The target was the response regulator PleD from Pseudomonadota.

Target sequence: MPAISDQDILGSRLLIIDDEAANIGLLETLLADEGFEQVLSTTDPSRCEALVSAFQPDLILLDLWMPEVDGFEVLARLDQHQQGYLPVIVLTADASRRTRHRALALGARDLLTKPLDALDVMLRIWNQLETVQLFRRLQRHVDGLDSPGAGLRGRL

Starting minibinder sequence: NPDDTRLGRRYNKYVNPPKGNSPEDKIRRAMLPVIAALNILSYLITKTRMEVHEMKEEGADPKDIEKLERKVEELREIRAVLRAILIALRGQQ

Structure prediction before any mutation:
């Protein structure tokens, strides 16, 4: 199998969920500077499941604190909706151990504490997307073998 | 081969900003502190909004809540200026 290229990673689809449009704008700027071209965002977390289905993101960035919606509830819904390997990176201003443990228990693949460090954010996104690309290559290979019920479907 | 890994190359990109004197290089160097300030402002705004939320749940004095809400708006105004600066810098590239 050929190695995953930088272009494979940069072609990934990213979904940003954050109630503050300015937070979204800053992340979009950082991602565009890195070379990501497929970024979708929403300030309305009630749309998250519909957007996942329609956009088919490879990775989600979720701001945990939103005043009108419990971000842990959004995270849990994303985890239940998941139909493959879809990492969620949580962004939070609350560095407490309780928040970290709860987010991880609800399915977050990583948690980043505000204020965000642009280098740290990009390195973690690259690492997660490489895993996504490897997982999807393996899943496609297994599905192509026509193995009844033996595929790598879902979480590994 | 630590310098030739994918993550090592990305790390080097971020810690070694452009050093030339082209207009593009000067613009990119100017963007870095603006991005850092925006990240700090985003954090401060979120923390202040969390404090407002807690005060409302605890039934704090409405005048104290209003004072903090004004602080959020002041921080948002500063952020809007910095965002406009960032957008303008990006448009020069």

All structures and effects on binding described here were inferred by computation, not observed in experiments.

## Trial 1: H53S

H53, on the binder's second helix, rested against target W65 and was replaced by serine. The substitution was predicted to diminish binding greatly relative to the starting sequence, which remained the working design. The variant could not be placed reliably on the target, but serine was probably too short to cover the tryptophan as the histidine ring had.

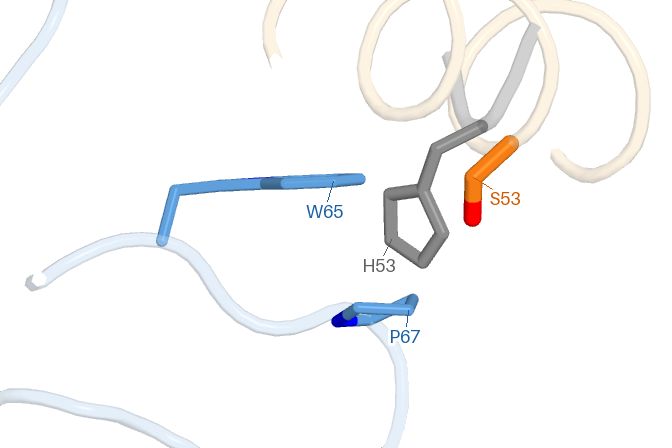
H53S overlaid on the earlier design's pose, with the old side chain in gray, the new one in orange and target W65 and P67 in blue. Here and below, any dashes link polar atoms that lie close in one sampled model; the discussion ignores those that don't recur across predictions.

## Trial 2: N39Q

Binder N39, which lay against target L26 and L116 from helix 2, was lengthened to glutamine. The modelled interaction became weaker, and the substitution was dropped. No dependable binding geometry emerged, although a longer polar amide may have been awkward to accommodate between two leucines.

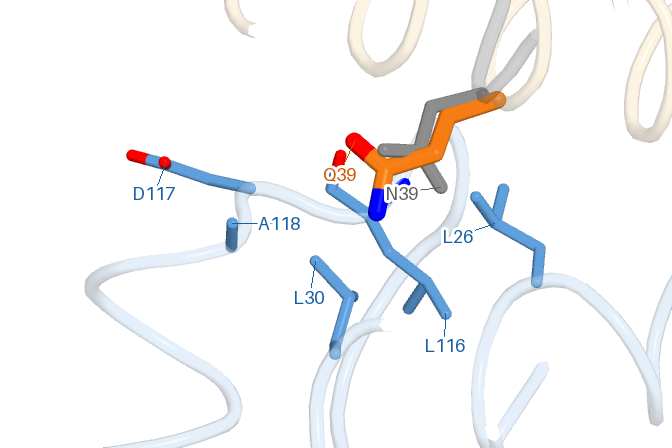
N39Q with target L26, L30, L116, D117 and A118.

## Trial 3: S42Y

Tyrosine replaced S42, a helix 2 residue that formed a hydrogen bond with target N23. The calculation disfavored the change, so serine stayed. The new contacts were uncertain, but a bulky ring was unlikely to reproduce the close polar contact of a small hydroxyl side chain.

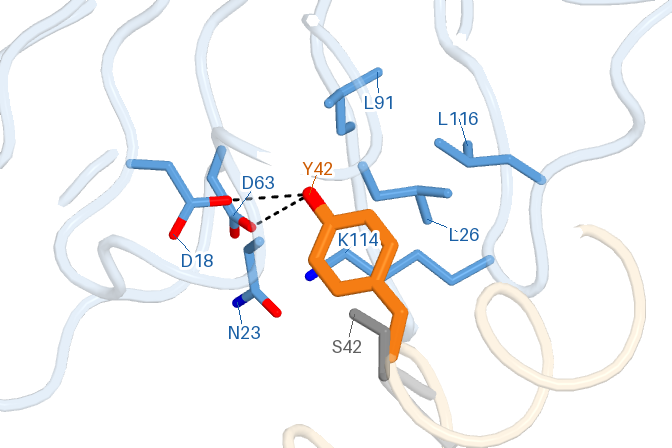
S42Y among target residues including N23, L26, K114 and L116.

## Trial 4: Y43E

Y43 on helix 2 contacted target A93, K114 and P115 and was changed to glutamate. This was expected to reduce affinity sharply and was not retained. The model gave no trustworthy complex. Although glutamate could in principle pair with the lysine, the broad packing surface of the aromatic ring apparently mattered more.

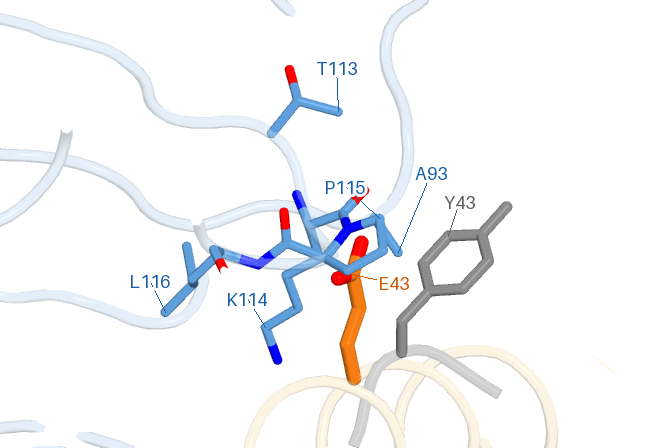
Y43E superimposed on the earlier design's pose, near target A93, K114 and P115.

## Trial 5: T46F

T46, a helix 2 residue touching target A93, was exchanged for phenylalanine. The modelled interaction became far weaker, leaving the working design unchanged. The variant's position was unresolved, but one plausible explanation was a lack of room for a rigid ring against this target loop.

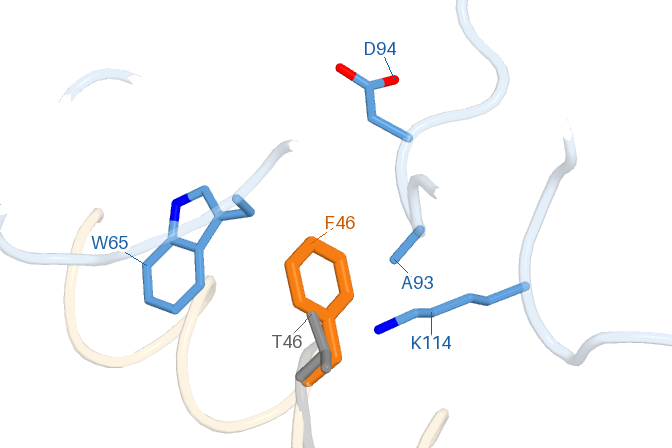
T46F laid onto the earlier design's pose, with target W65, A93, D94 and K114.

## Trial 6: R49V

Valine was substituted for R49 of helix 2, which formed salt bridges with target D19 and E20 and lay against E20, W65 and P67. The calculation strongly disfavored the variant, and arginine was kept. No reliable arrangement was obtained, though a short, neutral side chain presumably sacrificed both the charge pairing and the reach needed for packing.

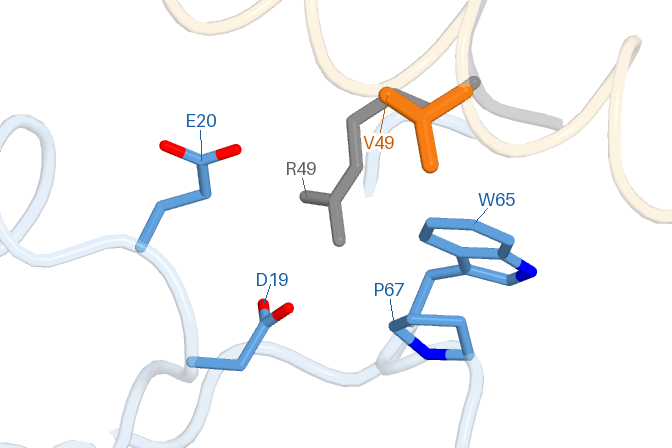
R49V overlaid on the earlier design's pose, with target D19, E20, W65 and P67.

## Trial 7: R76P

On binder helix 3, R76 formed a salt bridge with target E20. Its replacement by proline was predicted to diminish binding severely and was rejected. The resulting contacts could not be assigned. Proline lacks a backbone amide hydrogen and tends to distort helices, so the damage may have been structural.

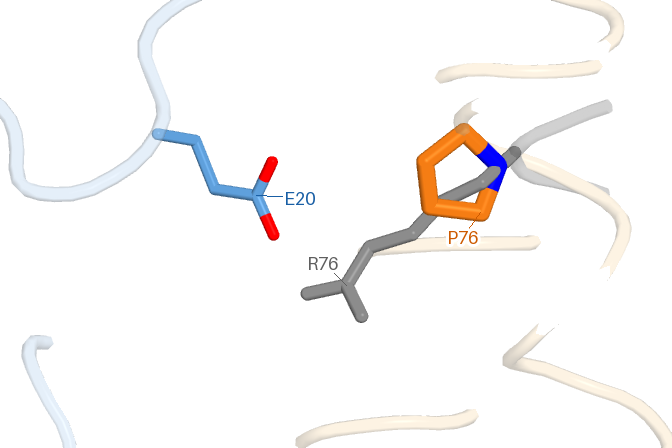
R76P superimposed on the earlier design's pose, beside target E20.

## Trial 8: R76W

The same arginine, still paired with target E20, was next changed to tryptophan. Expected affinity fell steeply, and the working design stood. Without a credible bound structure the cause remained open, although the large indole may have fitted poorly at this polar site.

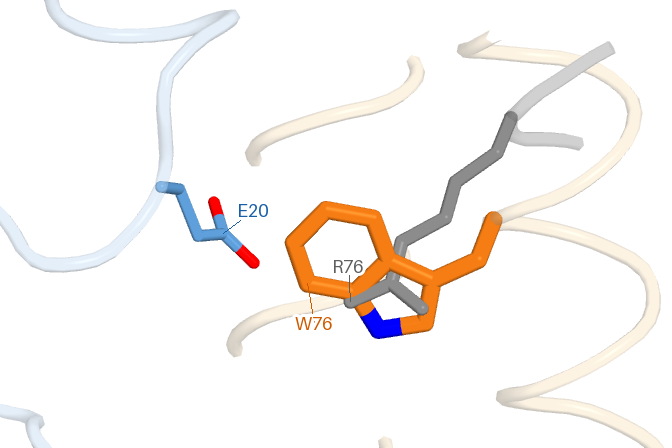
R76W beside target E20.

## Trial 9: Y43Q

Glutamine replaced binder Y43, whose ring lay against target A93, K114 and P115. The modelled interaction was much weaker, so tyrosine was retained. This variant also lacked a dependable placement. Because neutral glutamine and charged glutamate both fared badly, loss of the ring was a likelier explanation than charge.

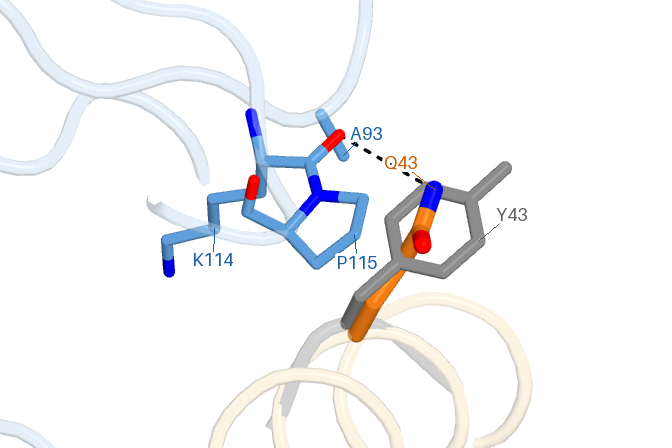
Y43Q with target A93, K114 and P115.

## Trial 10: R10M

R10 on helix 1 formed salt bridges with target D6 and E34 and leaned against E34 and W126. Methionine in its place was predicted to boost binding greatly, and R10M entered the working design.

M10 still touched E34 and W126 and also reached target M122 and L123. A flexible nonpolar chain seemed to suit this hydrophobic patch well enough to outweigh the lost salt bridges. Nearby, binder R6 exchanged its links to target E130 and the I4 backbone for a salt bridge and a backbone hydrogen bond with E34, while binder Y14 lost packing against E34 and gained it against A118.

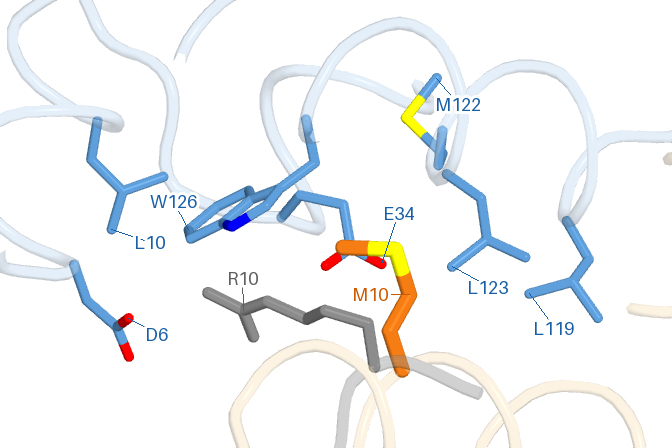
R10M among target residues including D6, E34, M122, L123 and W126.

## Trial 11: N39F

In the working design, N39 touched target L116 and hydrogen-bonded to its backbone. Substitution with phenylalanine was expected to enhance affinity and was carried forward with R10M.

The ring settled among target L26, L27, L30, L116 and A118. Taken with N39Q, this suggested that the site rewarded nonpolar surface rather than length alone. Binder Y14 regained its packing against target E34, whereas binder R6 lost its bonds to E34 and binder Y11 its contact with L119.

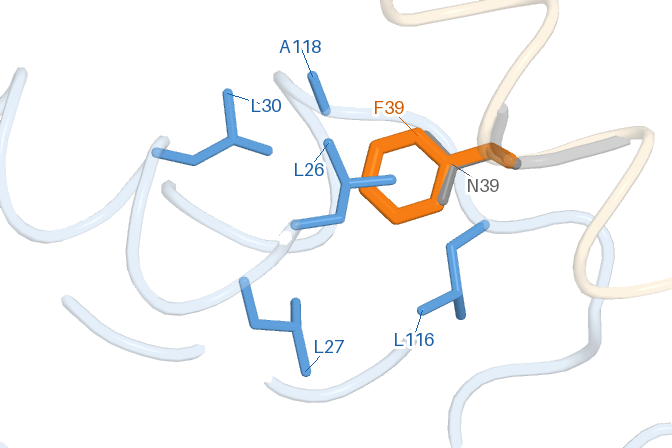
N39F with target L26, L27, L30, L116 and A118.

## Trial 12: R83L

R83 on helix 3, which by then only grazed target G25, was changed to leucine. The modelled interaction grew stronger, and the working design became R10M/N39F/R83L.

Leucine fitted against A22, G25 and L26, a stretch of target helix that probably suited a compact hydrophobic group better than a long charged one. Binder K13 and R28 also gained salt bridges to target D33, and binder R79 a hydrogen bond to N23, although F39 lost contact with target L27.

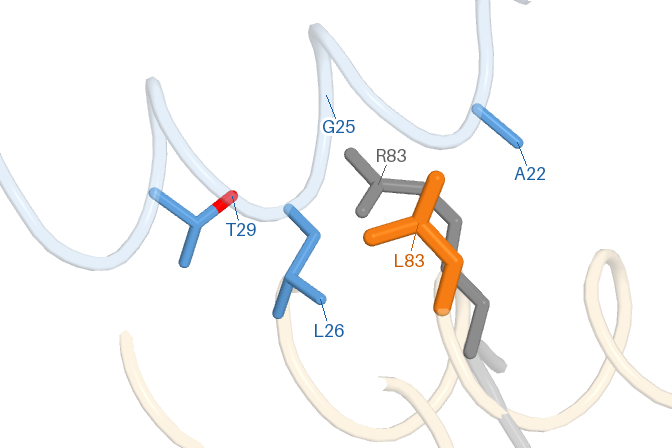
R83L with target A22, G25, L26 and T29.

## Trial 13: R79M

Methionine replaced R79 of helix 3, which paired with target E20, hydrogen-bonded to N23 and touched A22. Predicted binding was essentially unchanged, and the substitution was not adopted. M79 contacted target A22 and L26, but binder L83 lost those same contacts, and binder I45 took over packing against E20 from R49. Packing thus appeared to have been redistributed rather than increased.

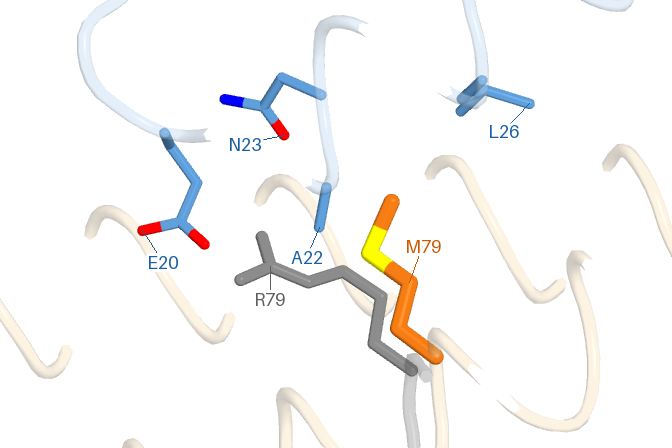
R79M with target E20, A22, N23 and L26.

## Trial 14: T46D

Binder T46, now hydrogen-bonded to target K114 as well as touching A93, was changed to aspartate. The calculation showed no clear preference, so threonine remained. D46 formed a salt bridge with K114 but approached the like charge of target D63, and the two effects may have cancelled. Added contacts from binder S42 to K114, and from binder K47 and M50 to A93, brought no evident net benefit.

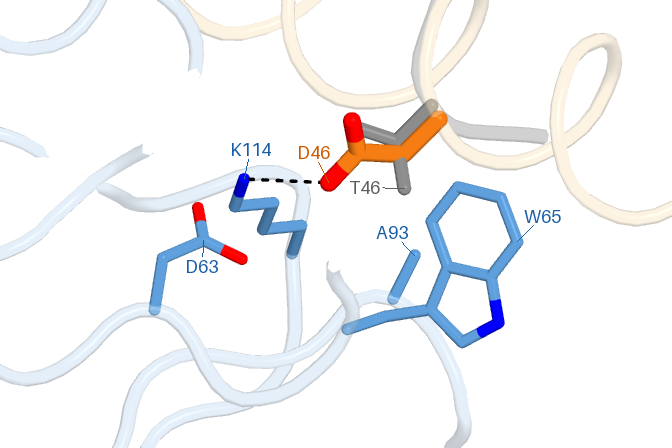
T46D with target D63, W65, A93 and K114.

## Trial 15: R76Q

Binder R76, with its salt bridge to target E20, was replaced by glutamine. Expected affinity stayed about the same, and the working design was kept. Q76 made only marginal contact with E20, so the salt bridge seemed dispensable, at least in this background. The earlier penalties therefore more probably reflected the properties of proline and tryptophan than the loss of charge.

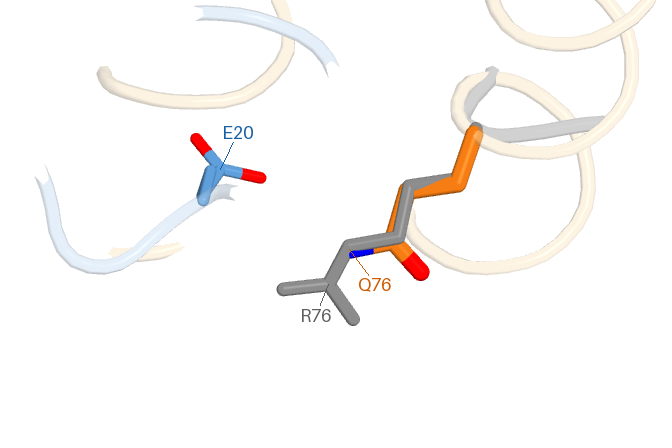
R76Q beside target E20.

## Trial 16: T46E

Glutamate was tried in place of binder T46, which contacted target A93 and K114. The modelled interaction was of similar strength, and the change was not carried forward. E46 lay against target W65, A93 and K114, hydrogen-bonded to the A93 backbone and formed a salt bridge with K114. As with aspartate, repulsion from target D63 may have offset these gains.

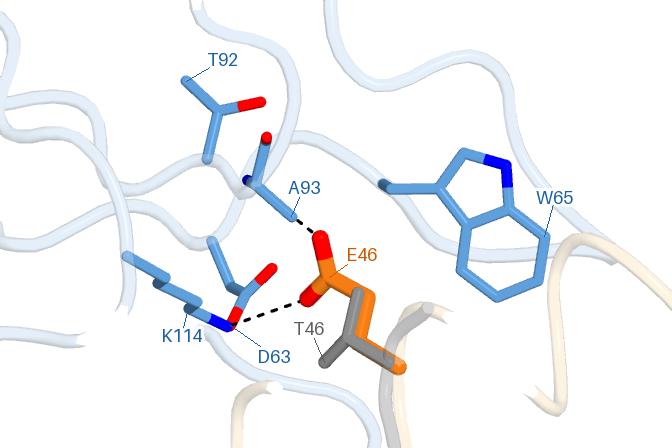
T46E with target D63, W65, T92, A93 and K114.

## The resulting design and its interface

The best design overall was R10M/N39F/R83L, which had a confidently modelled interface and was predicted to bind far more strongly than the starting minibinder.

Final sequence: NPDDTRLGRMYNKYVNPPKGNSPEDKIRRAMLPVIAALFILSYLITKTRMEVHEMKEEGADPKDIEKLERKVEELREIRAVLLAILIALRGQQ

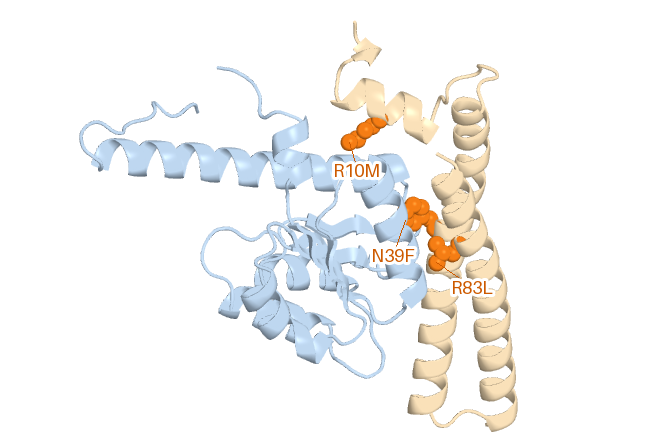
The whole final complex, with the target in pale blue, the binder in pale orange and the R10M/N39F/R83L side chains as orange spheres.

The predictions favored hydrophobic side chains at three binder positions: methionine at 10 against target M122, L123 and W126, phenylalanine at 39 among L26, L30, L116 and A118, and leucine at 83 against A22, G25 and L26. They also favored preserving the helix 2 residues that appeared to carry much of the interface. These were a small hydrogen-bonding serine at 42 for target N23, an aromatic ring at 43 for A93, K114 and P115, arginine at 49 for D19 and E20, and histidine at 53 for W65.

Other binder positions allowed some latitude, with threonine or an acidic residue serving at 46, arginine or glutamine at 76, and arginine or methionine at 79. The calculations argued against large aromatic groups at 42, 46 and 76, proline at 76, glutamine at 39, and substitutions that removed the rings at 43 and 53 or the long, positively charged side chain at 49.